Notes on a nanobody against Immunity protein 10

The target is Immunity protein 10 from Streptosporangiaceae, and the sequence used here may be only one domain of it: MVVRAANRDEDDELIMLGMAEYEDGSGNSLIFIVSREGEQDVELEMDAYCIVRETQATTYGGVTACELASGRLTVHFTEEAAGELDVRPVLRMDLQLDDRGVGLVRSGLREILSSGCRDERPRLSGL
The binder is a nanobody of 121 residues, and the starting design reads: QVQLVETGGGLVQPGGSLRLSCAASGFLVHFMLIGWARQVPGKGLEWVSYISNQGNAYYQDSVKGRFTISRDNAKSTVYLQMNSLKPEDTAVYYCATALLIGGEIRLFHSWGQGTQVTVSS

Both chains are numbered sequentially from their first residue as shown. Everything below is computed: the complexes are modelled, and the binding outcomes are predictions drawn from those models, not measurements.

The site on the target mixes two characters. Its strands offer small and greasy residues (Ala5, Ala6, Met16, Leu17, Ala20, Ile31, Ile33), while its loops and strand ends carry many acids (Asp9, Glu10, Asp11, Asp12, Glu13, Asp24, Asp41, Glu54). In the starting model, the binder's first loop, CDR1, lays Phe27 against the target's Ala5, Ala6, Asn7 and Gly18, Leu28 against Asp9 and Met16, and Phe31 near Ala20 and Ile31. In CDR2, Asn53 hydrogen-bonds to the backbone of Gly25. In CDR3, Leu99, Leu100 and Ile101 cover Val52, Gln56, Thr58 and Tyr60, Phe108 sits on Leu14, Met16 and Leu44, and Arg106 bonds to the backbone of Glu43. The starting design is the first working design, and each variant is compared with whichever design holds that place at the time.

The first variant is F31N, in CDR1. The binder's Phe31 rests on the target's Ala20, Gly25, Ser29 and Ile31. F31N may render the binder less potent at binding the target than the working design, by prediction. The model places Asn31 too uncertainly for its contacts to be read. A likely reason is that a small polar side chain gives up the greasy contact the aromatic ring made. The working design is unchanged.

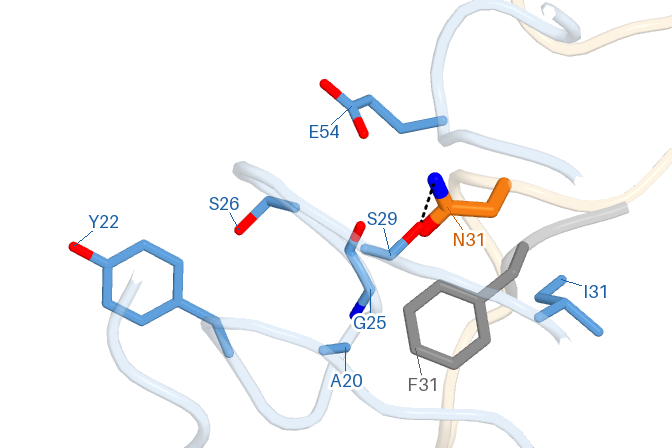
Close-up of F31N, with the old side chain in gray, the new one in orange and the target's residues, including Ala20, Gly25 and Ile31, in blue. Throughout, dashed lines are the polar contacts of just the one model drawn; the text counts only contacts that most of the models share.

The next variant puts a charge at the same position, F31K, and adds E104R in CDR3. Phe31 has the contacts just described; Glu104 has no lasting contact with the target. With F31K and E104R, the binder may well bind the target far less avidly, the prediction says. Neither new side chain is placed with confidence. Lysine's charge probably suits the neighbourhood of Ala20 and Ile31 poorly, but the two mutations are not separated here. Neither is kept.

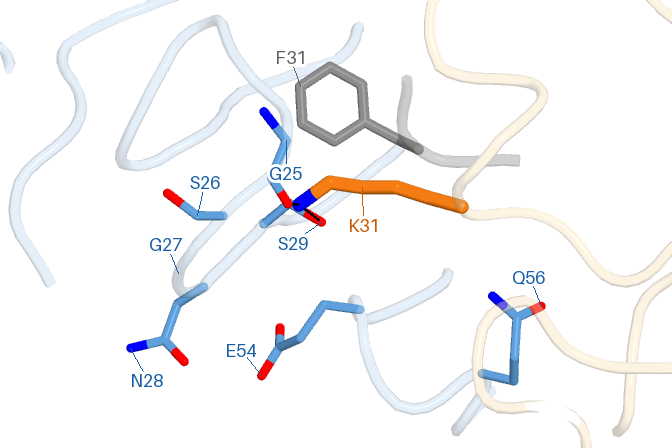
Close-up of F31K, with the target's Gly25, Ser29, Glu54 and Gln56 among the residues drawn.

F27I and L107W come together next. Phe27, in CDR1, covers the target's Ala5, Ala6, Asn7 and Gly18; Leu107, in CDR3, only grazes Glu43. Honestly, the F27I, L107W mutant looks like a step backward in the predictions. Ile27 keeps only Asn7, and Trp107 finds no lasting contact at all. The lost coverage at position 27 is a plausible cause, since isoleucine is smaller than phenylalanine, though the pair leaves this open. The working design stands.

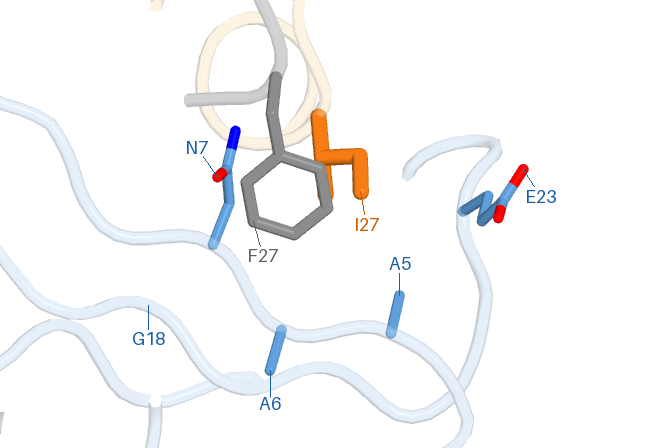
Close-up of F27I, with the target's Ala5, Ala6, Asn7 and Gly18 among the residues drawn.

Two more CDR3 mutations follow, L107E and S110R. Leu107 still does little more than graze Glu43, and Ser110 has no steady partner on the target. L107E and S110R may together render the binder more potent at binding the target, as modelled. Arg110 now forms a salt bridge with the target's Asp9 and hydrogen-bonds to the backbone of Glu10, while Glu107 makes only slight contact with Asp11. Phe27 also reaches Ala20 and His30 reaches Gly25, though Ile101 loses Thr58. A positive charge beside an acid is a natural gain, but the pair was never split, so the credit stays shared. Both mutations join the working design.

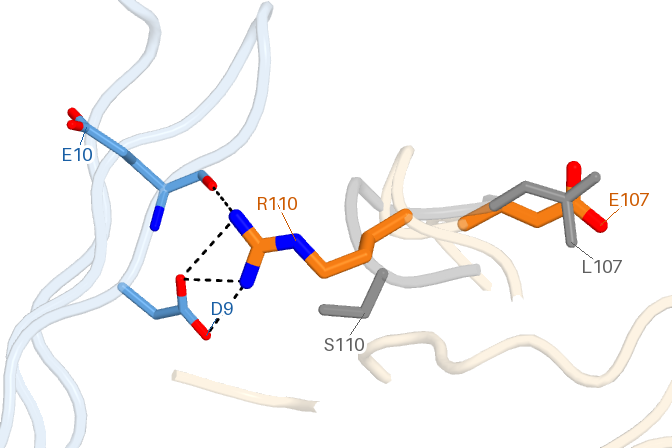
Close-up of S110R and L107E, the old binder laid onto the new pose, with the target's Asp9 and Glu10.

F31N returns, now on the new background, where Phe31 touches the target's Ala20, Gly25 and Ser29. With F31N, the binder may well bind the target much less avidly, again by prediction. This time Asn31 is visible: it hydrogen-bonds to Ser29, touches Ile31 and Glu54, and bonds through its own backbone to Gln56. Phe27 gains Met19 and Gly25, and Asn53 bonds to the backbone of Glu54. Against that, Leu100 leaves Gln56 and His109 loses its backbone bond to Asp11. The tally of contacts does not explain so large a drop; the cost of placing a polar group in a largely nonpolar spot may be part of it. Phe31 stays.

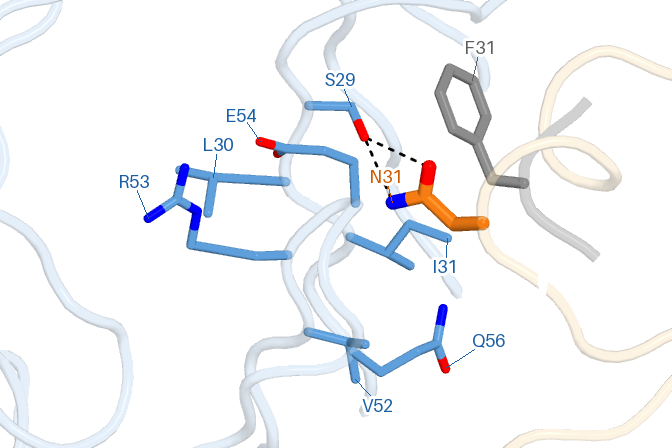
Close-up of F31N on the later background, with the target's Ser29, Ile31, Glu54 and Gln56 among the residues drawn.

F108L and H109R change neighbours in CDR3. Phe108 lies over the target's Asp9, Glu10, Asp11 and Met16. His109 bonds through its backbone to Asp11, hydrogen-bonds to Asp12, and touches Asp11 and Glu13. Honestly, the F108L, H109R mutant looks like a step backward, as computed. Leu108 makes only faint contact with Leu14 and Met16. Arg109 gains a salt bridge with Glu13, but the bonds to Asp11 and Asp12 are gone. The new charge pairing apparently does not repay what the two positions lose, and their shares cannot be told apart. The working design is kept.

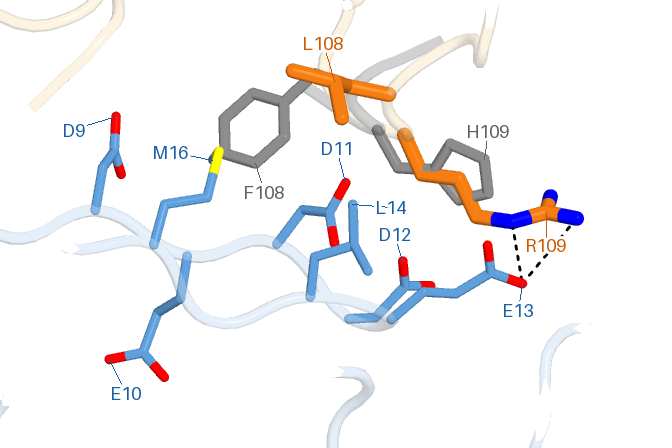
Close-up of H109R and F108L, with the target's Asp9, Asp11, Asp12, Glu13 and Met16 among the residues drawn.

L28F is a single mutation in CDR1. Leu28 touches the target's Asp9 and Met16. L28F may render the binder more potent at binding the target than the working design, the model predicts. Phe28 spreads over Asn7, Arg8, Asp9, Met16, Leu17, Gly18 and Ile31. Phe27 adds Met19 and Gly25, and His30 adds Ser26, while Val2 drops its backbone bond to Asp9 and Phe31 leaves Ala20 and Gly25. The larger aromatic side chain probably helps by covering more of the greasy strand surface. L28F is carried forward.

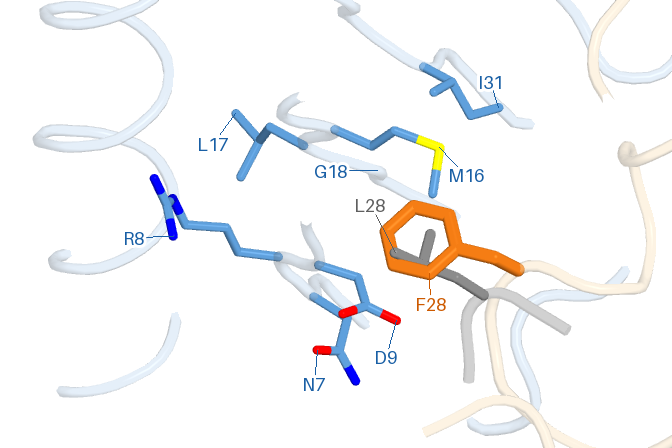
Close-up of L28F, with the target's Asn7, Asp9, Met16, Leu17 and Ile31 among the residues drawn.

Position 31 comes up again as F31V. Phe31 now touches only the target's Ile31, with a bond from its backbone to Gln56. With F31V, the binder may well bind the target more avidly, according to the prediction. The listed contacts are the same as before, so they do not explain the gain. Perhaps valine, small and nonpolar, keeps the match to Ile31 with less bulk to accommodate. F31V enters the working design.

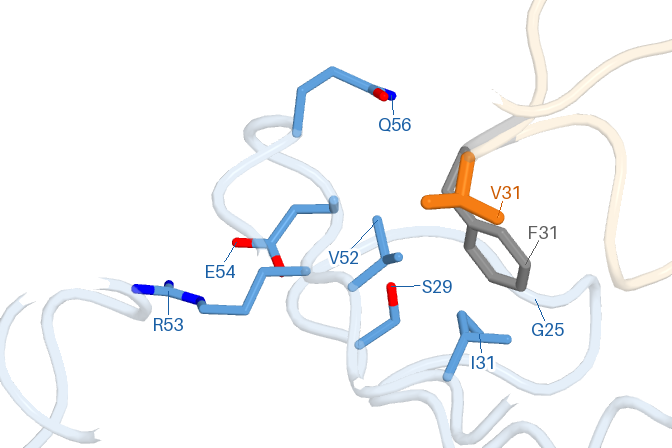
Close-up of F31V, with the target's Ile31, Val52, Glu54 and Gln56 among the residues drawn.

In CDR3, I101P is paired with F108M. Ile101 packs against the target's Leu44 and Tyr60, and Phe108 covers Asp9, Glu10, Asp11 and Met16. Honestly, the I101P, F108M mutant looks like a large step backward in the computed ranking. Pro101 keeps Tyr60, adding a backbone bond to it, but loses Leu44. Met108 holds Met16 and picks up Leu14, yet leaves the three acidic residues. Val31 gains Glu54, while Arg106 loses its salt bridge with Glu13 and His109 its packing on Asp11. Losing the aromatic ring at 108 may matter, but proline's rigidity could equally be to blame. Both are dropped.

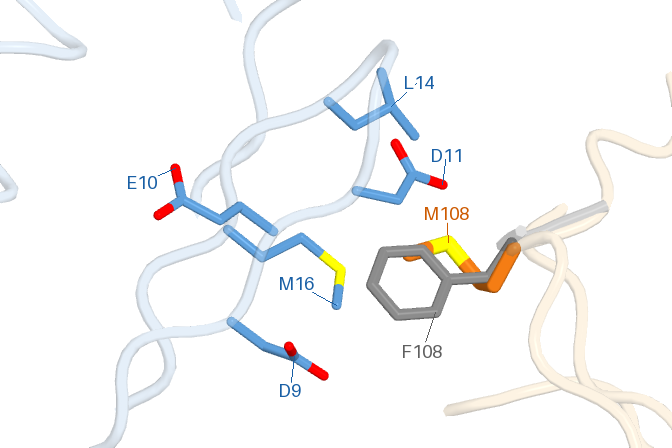
Close-up of F108M, with the target's Asp9, Glu10, Asp11, Leu14 and Met16.

I101V and G102K sit side by side in the same loop. Ile101 has the contacts just given, and Gly102 bonds through its backbone to the target's Tyr60. I101V and G102K may render the binder about equally potent at binding the target, by prediction. Val101 keeps Leu44 but not Tyr60; Lys102 keeps the backbone bond and also packs on Tyr60, and Asn53 now touches Gln56. One contact seems to stand in for another. With no predicted gain, the working design stays as it is.

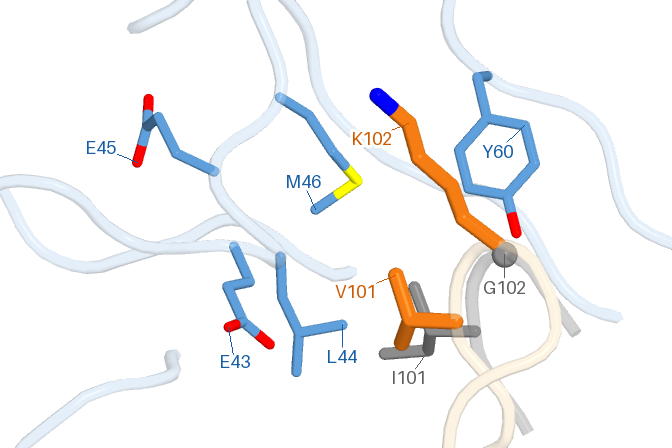
Close-up of I101V and G102K, with the target's Glu43, Leu44, Met46 and Tyr60 among the residues drawn.

F27Q is tried along with I101V. Phe27 now covers the target's Ala5, Ala6, Asn7, Gly18, Met19, Ala20 and Gly25; Ile101 still packs on Leu44 and Tyr60. With F27Q and I101V, the binder may well bind the target far less avidly, the computation suggests. Neither new residue is placed reliably. Since I101V was tolerated alongside G102K, suspicion falls on the polar glutamine in a nonpolar pocket, though this is not proof. Phe27 and Ile101 remain.

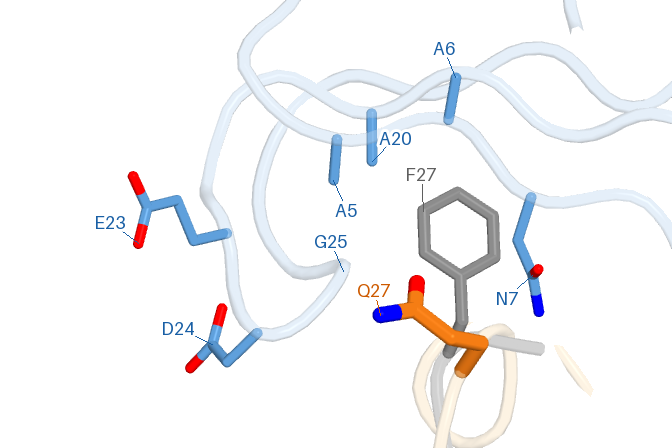
Close-up of F27Q, with the target's Ala5, Ala6, Asn7, Ala20 and Gly25 among the residues drawn.

F27L tests the position alone, against the same broad set of Phe27 contacts. Honestly, the F27L mutant looks like a wash, as predicted. Leu27 keeps every one of those contacts except Met19. Val31 gains Val52 and Glu54, and Ile101 trades Tyr60 for Met46. Leucine is nonpolar and apparently large enough to do most of the work. The working design keeps Phe27.

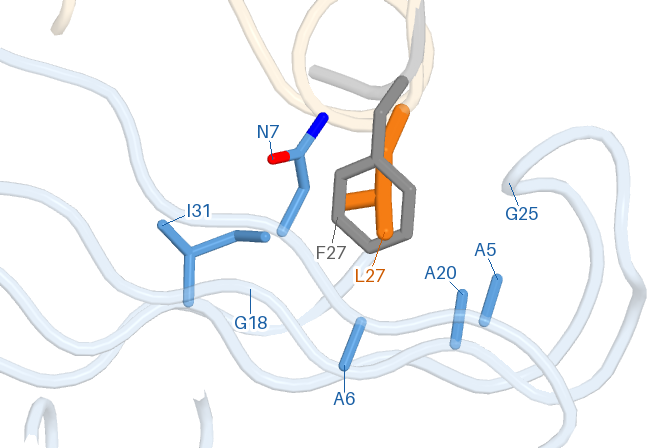
Close-up of F27L, with the target's Ala5, Ala6, Asn7, Gly18, Ala20 and Gly25 among the residues drawn.

Q54L moves to CDR2, where Gln54 rests on the target's Thr55. Q54L may render the binder just as potent at binding the target as the working design, in the model. Leu54 shifts to Gln56, Ile101 again trades Tyr60 for Met46, and Arg106 no longer packs on Glu13. Position 54 makes little contact either way, which probably explains its tolerance. Gln54 stays.

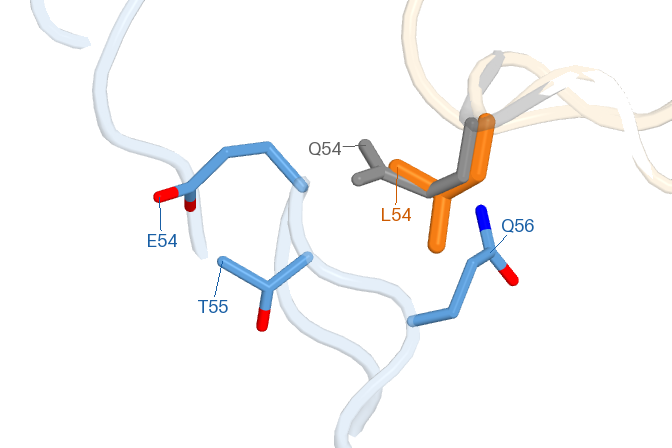
Close-up of Q54L, with the target's Glu54, Thr55 and Gln56.

F27Y and V31P alter both ends of CDR1's contact surface. Phe27 has its seven neighbours on the target, and Val31 touches Ile31 while its backbone bonds to Gln56. With F27Y and V31P, the binder may well bind the target much less avidly, by prediction. Tyr27 retains only Asn7. Pro31 keeps its old contacts and adds Gly25 and Glu54, while Phe28 swaps Arg8, Asp9 and Leu17 for Met19 and Ala20. Tyrosine's added hydroxyl may fit badly among the alanines, but proline's effect is not separated from it. Neither is carried forward.

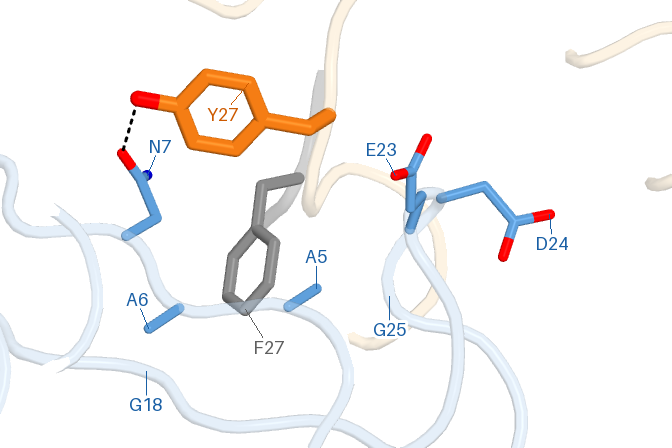
Close-up of F27Y, with the target's Ala5, Ala6, Asn7, Gly18 and Gly25 among the residues drawn.

G26R is combined with L99S. Gly26, at the start of CDR1, only brushes the target's Asp24; Leu99, in CDR3, packs on Ile33. Honestly, the G26R, L99S mutant looks like a large step backward in the predictions. The whole pose shifts. Arg26 has no steady contact, Ser99 touches Val52, and Phe28 loses Arg8, Leu17 and Gly18, though Met32 gains Ile31 and Leu33 gains Gln56. Bulk at 26 and lost greasy surface at 99 are both plausible causes. The working design is retained.

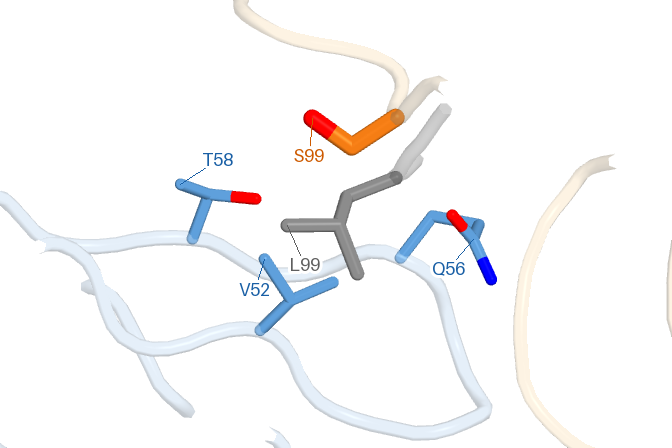
Close-up of L99S, the old binder laid onto the new pose, with the target's Val52, Gln56 and Thr58.

G26E changes the glycine alone, again from its slight contact with Asp24. G26E may render the binder much less potent at binding the target than the working design, as computed. The pose shifts here too. Glu26 barely meets Asn7, Phe27 leaves Gly25, and His30 loses both its bond to the backbone of Asp24 and its packing on Gly25; Leu99 gains Val52 and Phe108 gains Leu14. Any sizeable side chain may be unwelcome here, and a negative charge near Asp24 would not help. Gly26 stays.

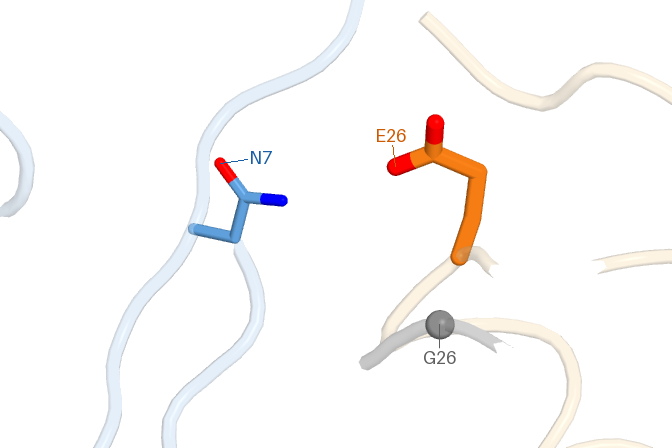
Close-up of G26E, with the target's Asn7.

The best design overall is therefore the one reached with F31V. It carries L28F, F31V, L107E and S110R, and is predicted to bind far better than the starting design: QVQLVETGGGLVQPGGSLRLSCAASGFFVHVMLIGWARQVPGKGLEWVSYISNQGNAYYQDSVKGRFTISRDNAKSTVYLQMNSLKPEDTAVYYCATALLIGGEIREFHRWGQGTQVTVSS

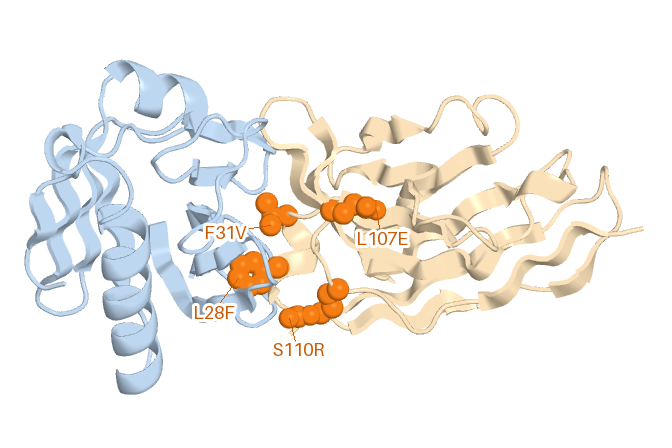
The whole final complex, target in pale blue and binder in pale orange, with the side chains that differ from the start as orange spheres.

What does this target want from a binder? The predictions favor a greasy CDR1 set against the strands. Position 27 needs a nonpolar side chain broad enough to cover Ala5, Ala6 and Gly18: phenylalanine and leucine serve about equally, while isoleucine, glutamine and tyrosine all fared worse, each in company with another mutation. Position 28 favors phenylalanine over leucine. Position 31 favors valine over phenylalanine; asparagine fared worse on both backgrounds, and lysine and proline did badly in pairs. Position 26 is best left as glycine, since glutamate alone was costly and arginine failed in a pair.

Toward the acidic edge, the predictions favor Arg110 beside Asp9, though its gain is shared with Glu107. Arg106 meets Glu13 and Asp41 in the final model, and Asn53 and His30 add hydrogen bonds, but none of these three was itself varied. Phe108 and His109 look worth keeping, with the caution that they were changed only in pairs. A further positive charge is no sure gain: Arg109 found Glu13 and the variant still ranked lower. Position 54 tolerates leucine, and 101 and 102 tolerate valine with lysine, so these are freer places to explore. Above all, avoid polar or charged side chains where CDR1 meets the greasy strands, and avoid bulk at Gly26.